Researcher: The target is the SSB domain of single-stranded DNA-binding protein from Fusobacterium nucleatum: MNLVVLNGRLTRDPELKFGQSGKAYSRFSIAVDRPFQSSSDKNSQTADFINCVAFGKTAEFIGEYFRKGRKILLNGRLQMSQYESEGKKITTYVVIADSVEFGE

The starting design is an 85-residue minibinder: SAAERRRRAAIELADDVLDILADMFEEIEENGSPANRRVAASKLGTHELLVRQVRGPKELGVGDAERVRDNLLEIWVILFHLLHQ

This is the structural model for those sequences.
């Protein structure tokens, strides 16, 4: 099972792109607050930043209704990719958003 | 059924990704670095096989549909990374 559920806020306005066929994708990043912060760790990061992408109607909905700072609830999957370029192996991860809702 | 809904959702997403990938391959060929063009070219064979599975005459079962979707999404993530380095 590969299931990701996130509730957070957009760190910037989402990118929305349409291909020549009219199919859309949207790229966005969300800040997810960490549940606990120690006062003794003043340089600690307070949120996790998660790269997300959506396709089709979900992408269009995000581009139309979400902006920087807006709270979003999503479920999706974690997609891994690997390739080799110039002798280096590159591994990347992104969350594929299957459905989204307003977080508030 | 739940399996049929999953199968249709997977095929719909795979089909959306296929159309977007066509545009991304074109952009890398036209505007990409030699290194990026080589990486994209290395995925064309797999991409063509996946296109035939999604748009070919055989109907995919839910397991195959989800596998094809995920393999296409992997190619999409690779090409996206090449375009946004």
């Amino acid at each position: 099972m590969n299931l990701v559920v996130l509730n957070g806020r957009l760190t910037r306005d989402p990118e929305l792109k349409f291909g020549q066929s009219g199919k859309a994708y949207s790229r966005f990043s969300i800040a997810v607050d960490r549940p606990f912060q120690s006062s003794s760790d003043k340089n600690s990061q307070t949120a996790d930043f998660i790269n997300c992408v959506a396709f089709g109607k979900t992408a269009e909905f995000i581009g139309e209704y979400f902006r920087k700072g807006r709270k979003i609830l999503l479920n999706g999957r974690l997609q891994m990719s690997q390739y080799e370029s110039e002798g280096k192996k590159i591994t990347t991860y992104v969350v594929i958003a299957d459905s989204v809702e307003f977080g508030e | 059924s739940a399996a049929e809904r999953r199968r249709r959702a997977a095929i719909e997403l795979a089909d959306d990704v296929l159309d977007i990938l066509a545009d991304m391959f074109e952009e890398i060929e036209e505007n990409g670095s030699p290194a990026n063009r080589r990486v994209a070219a290395s995925k064309l064979g797999t991409h063509e096989l996946l296109v035939r599975q999604v748009r070919g005459p055989k109907e995919l079962g839910v397991g195959d549909a989800e596998r094809v979707r995920d393999n296409l999404l992997e190619i999409w993530v690779i090409l996206f990374h090449l375009l946004h380095q």

How does it sit?

Modeller: Binder helix 3 lies across the target's strands, with Leu73 and Trp76 against target Phe55. Helix 1 also covers Phe55 and reaches target Gln20 and Lys23, while helix 2 meets target Tyr83. All structures and binding effects here are a model's predictions, not measurements.

Researcher: In helix 3, binder Asp70 forms a salt bridge with target Arg77 and a backbone hydrogen bond to target Gln79. Is predicted binding lower or higher with glutamine in its place?

Modeller: Lower. Glutamine hydrogen-bonds to both residues, but probably cannot make up for the lost charge pairing.

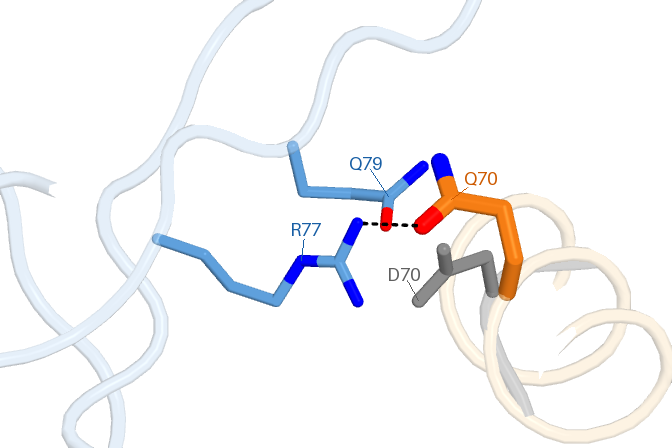
Glutamine (orange) in place of binder Asp70 (gray), with target Arg77 and Gln79 (blue). Throughout, dashed lines are the polar contacts of just the one model drawn; a bond that most other predictions lack is treated as absent in the text.

Researcher: Binder Phe80, in helix 3, rests on target Tyr25 and Arg27. Does tyrosine in its place make a better predicted binder?

Modeller: Yes, and this variant becomes the parent sequence, the basis for comparison. The ring keeps both contacts, and its hydroxyl hydrogen-bonds to target Glu15, which likely explains the gain.

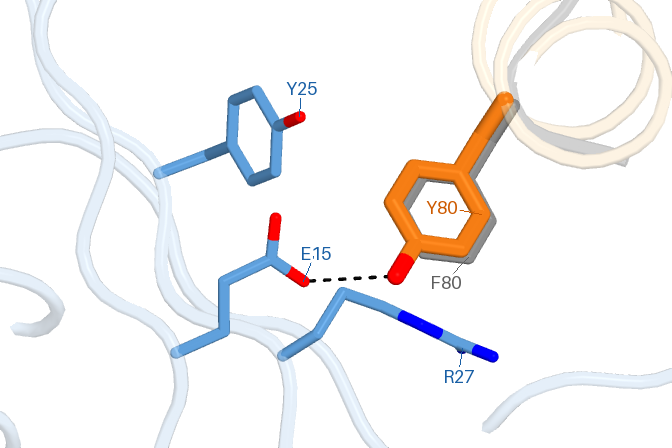
Tyrosine in place of binder Phe80, with target Glu15, Tyr25 and Arg27.

Researcher: Binder Glu74, in helix 3, contacts target Ser81 and hydrogen-bonds to the backbone of target Gln82. Is a tryptophan variant predicted to bind worse?

Modeller: No, they're comparable, and Glu74 stays. Tryptophan keeps the Ser81 contact but loses the Gln82 bond, perhaps offset by new polar contacts from helix 1.

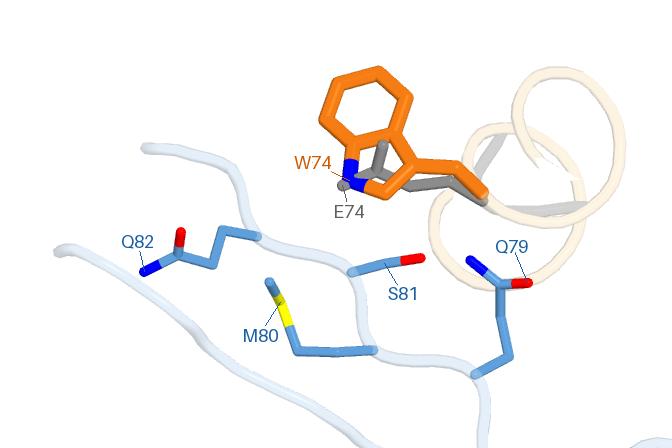
Tryptophan in place of binder Glu74, with target Ser81 and Gln82.

Researcher: In helix 3, binder Val77 touches target Ser81 and Val94, and binder Ile78 touches target Ser81 and Tyr83. True or false: isoleucine in place of Val77, with threonine in place of Ile78, would cost binding.

Modeller: False; predicted binding improves, and both join the parent sequence. Ile77 additionally reaches target Gln79 and Thr92, while Thr78 hydrogen-bonds to target Ser81 and still touches Tyr83. Fuller packing, the new bond or both could be responsible.

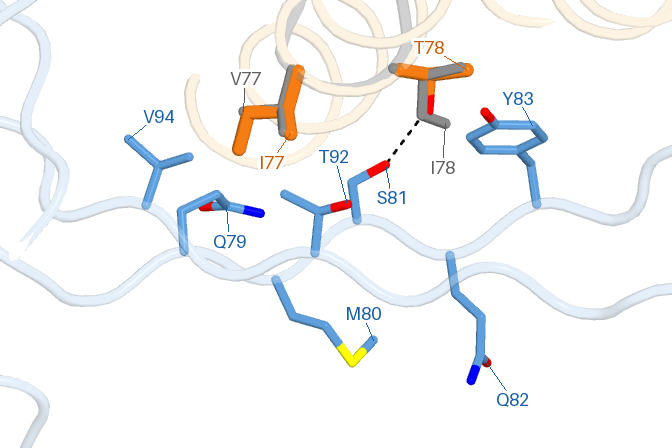
Isoleucine and threonine in place of binder Val77 and Ile78, with target Gln79, Ser81, Tyr83, Thr92 and Val94.

Researcher: Binder Leu82, late in helix 3, leans on target Tyr83. Would tyrosine in its place hurt the grip?

Modeller: Yes, modelled binding weakens. The new tyrosine hydrogen-bonds to the backbone of target Glu84 but leaves Tyr83, suggesting that the nonpolar packing is worth more.

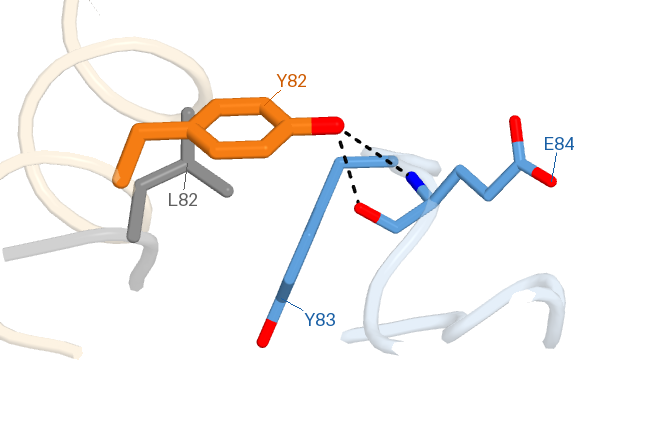
Tyrosine in place of binder Leu82, with target Tyr83 and Glu84.

Researcher: Binder Leu49, in helix 2, has no lasting target contact. Is predicted binding lower or higher with arginine there?

Modeller: Essentially the same, so leucine stays. Arginine doesn't engage the target either, which is probably why.

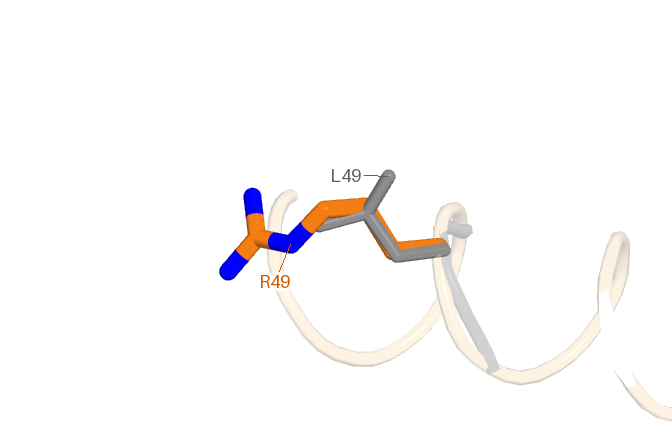
Arginine in place of binder Leu49, with no target residue close enough to show.

Researcher: Binder Ala35, also in helix 2, touches target Glu86. Does leucine in its place make a better binder?

Modeller: No, they're predicted to be on par, and alanine stays. Leucine meets the same charged loop residue, which presumably offers little to a larger nonpolar group.

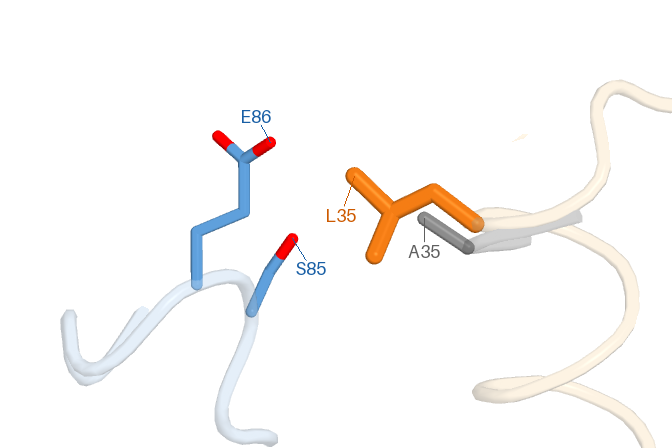
Leucine in place of binder Ala35, with target Ser85 and Glu86.

Researcher: Binder Asp19, in helix 1, lies against target Ser21 and Lys23. Is the alanine variant worse at binding?

Modeller: No, it's predicted to be slightly better, and becomes the parent sequence. Alanine touches only Lys23. The aspartate has no salt bridge there, so removing it may spare the cost of partly burying a charge.

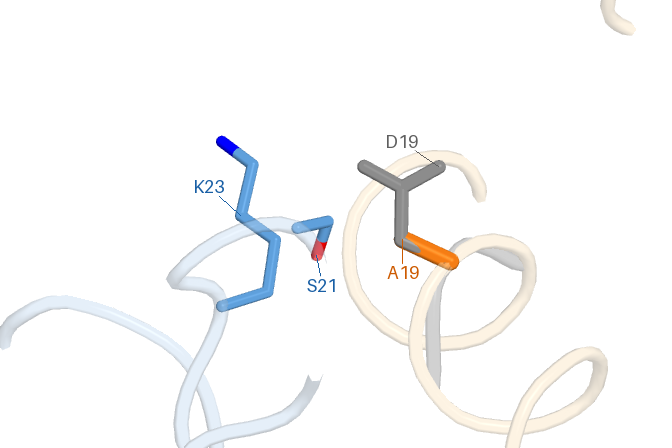
Alanine in place of binder Asp19, with target Ser21 and Lys23.

Researcher: The binder's terminal Gln85 just grazes target Tyr83. True or false: isoleucine in its place would cost binding.

Modeller: True, a slight loss is predicted. Isoleucine also only brushes Tyr83. Binder Glu74 loses its bond to target Gln82, but the local contacts offer no clear explanation.

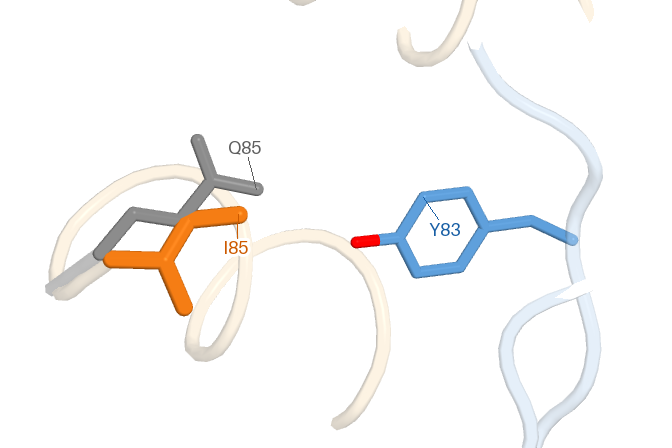
Isoleucine in place of binder Gln85, with target Tyr83.

Researcher: Binder Ile20, in helix 1, nestles among target Lys23, Ala24, Tyr25 and Phe55. Would glutamate in its place hurt the grip?

Modeller: Yes, predicted binding is far weaker. Glutamate hydrogen-bonds to the backbone of target Gly19 but keeps only Tyr25 of those partners. A carboxylate probably suits this largely nonpolar patch poorly.

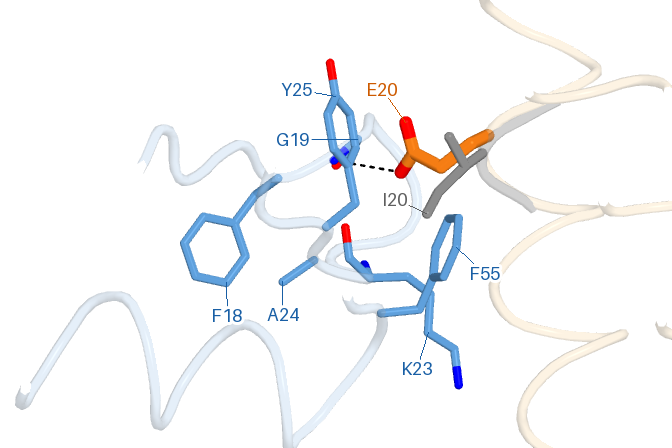
Glutamate in place of binder Ile20, with target Gly19, Lys23, Ala24, Tyr25 and Phe55.

Researcher: Binder Val17, in helix 1, touches target Phe55, and binder Arg69, in helix 3, sits against the like-charged target Arg77. Is predicted binding lower or higher with phenylalanine in place of Val17 and glutamine in place of Arg69?

Modeller: Far lower. The binder cannot be placed reliably, so its new contacts are unknown. Phenylalanine might crowd target Phe55, but neither replacement can be blamed individually.

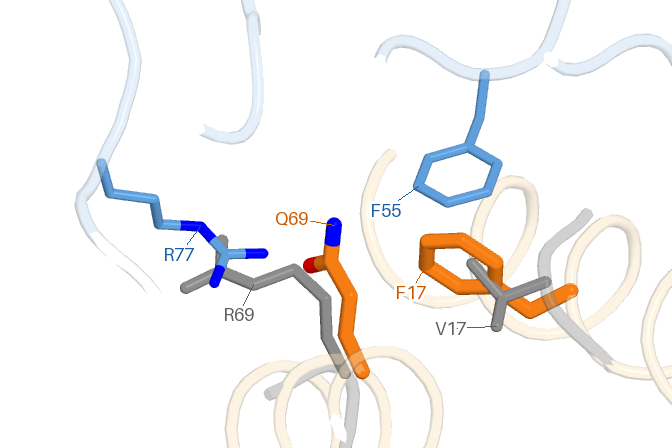
Phenylalanine and glutamine in place of binder Val17 and Arg69, with target Phe55 and Arg77.

Researcher: Binder Asp23, in helix 1, touches target Gly19 and Gln20, bonding to the latter's backbone. Binder Glu74 bonds to target Ser81 and Gln82. Does asparagine in place of Asp23, with leucine in place of Glu74, make a better binder?

Modeller: No, a far poorer one is predicted. Asn23 still touches target Gln20 and Leu74 target Ser81, but those hydrogen bonds vanish, and helix 1 loses some packing. Tolerance of tryptophan at 74 hints that Asp23 matters, though leucine may behave differently.

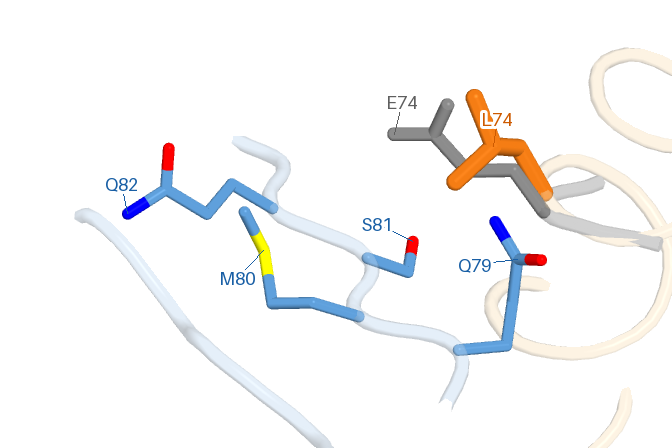
Leucine in place of binder Glu74, with target Ser81 and Gln82.

Researcher: In helix 3, binder Trp76 covers target Tyr25, Arg27, Val53 and Phe55, and binder Ile77 meets target Gln79, Ser81, Thr92 and Val94. Is a variant with phenylalanine in place of Trp76 and valine in place of Ile77 worse at binding?

Modeller: No, they're comparable in the predictions, and the parent sequence stands. Phe76 gives up target Arg27 and Val77 target Thr92. Most packing survives, and new contacts from binder Tyr80 to target Arg27 and Val53 may compensate.

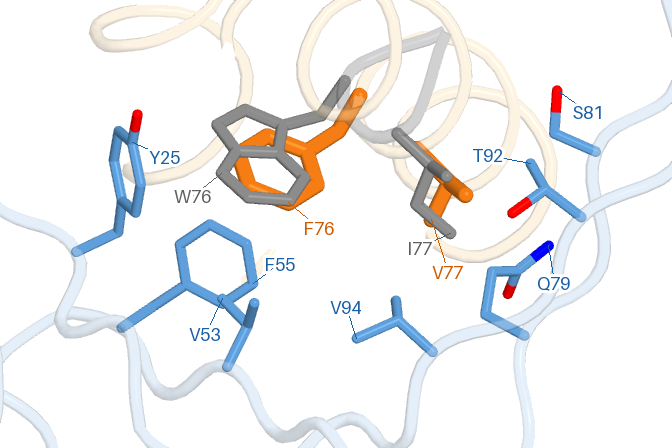
Phenylalanine and valine in place of binder Trp76 and Ile77, with target Tyr25, Val53, Phe55, Thr92 and Val94.

Researcher: In the parent sequence, binder Asp70 has just its backbone bond to target Gln79, while binder Tyr80 engages target Glu15, Tyr25 and Arg27. True or false: glutamate in place of Asp70, with lysine in place of Tyr80, would cost binding.

Modeller: True, the predicted loss is large. Glu70 hydrogen-bonds to target Gln79, but Lys80 loses target Glu15 and Tyr25 and puts positive charge beside target Arg27. Repulsion and the missing ring are plausible causes, though Glu70 may contribute.

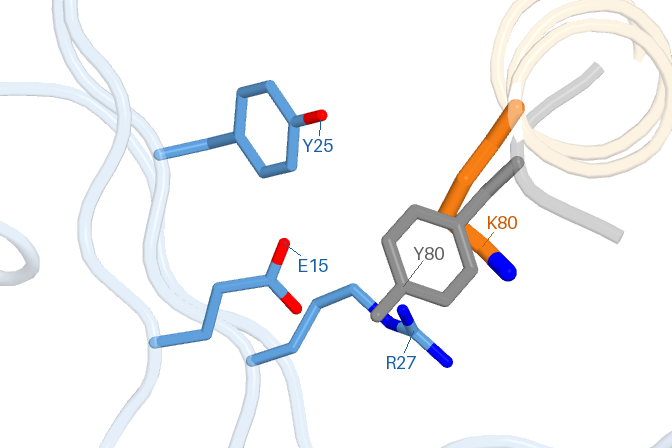
Lysine in place of binder Tyr80, with target Glu15, Tyr25 and Arg27.

Researcher: His84, in the binder's tail, only skims target Glu15, Lys17 and Tyr25. Would asparagine in its place hurt the grip?

Modeller: No, binding is expected to hold steady, and histidine stays. Asparagine finds no consistent partner, but there is probably little to lose here.

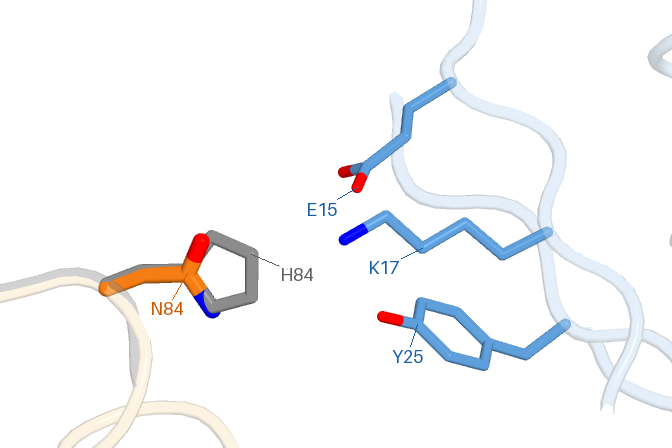
Asparagine in place of binder His84, with target Glu15, Lys17 and Tyr25.

Researcher: Which variant ranks highest overall?

Modeller: The one carrying Ala19, Ile77, Thr78 and Tyr80. It has a confidently modelled interface and is predicted to bind far better than the start: SAAERRRRAAIELADDVLAILADMFEEIEENGSPANRRVAASKLGTHELLVRQVRGPKELGVGDAERVRDNLLEIWITLYHLLHQ

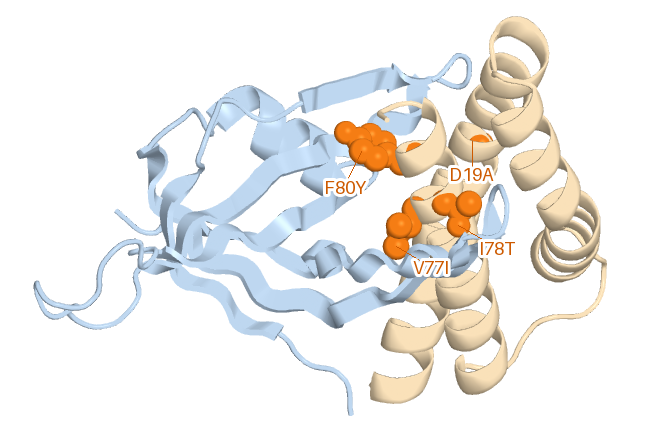
The final complex, with the target pale blue, the binder pale orange and side chains that differ from the start as orange spheres.

Researcher: What does this target want from a binder?

Modeller: The predictions favor a nonpolar core around target Tyr25 and Phe55, supplied by binder Leu13, Val17, Ile20, Leu73 and an aromatic ring at 76. Further along helix 3, they favor a branched nonpolar residue at 77 and leucine at 82 against target Tyr83.

Around that core, they favor polar groups with partners: binder Tyr80 reaching target Glu15, aspartate over glutamine at 70, and possibly binder Thr78 and Asp23, neither changed alone. Alanine has a slight edge at binder position 19, while the replacements at 35, 49 and 84 make little difference.

They argue against glutamate at binder position 20 and against trading Leu82's packing for a hydrogen bond. Less certainly, since the evidence comes from paired replacements, they discourage bulk at 17, positive charge at 80, and giving up the hydrogen bonds at 23 and 74 together.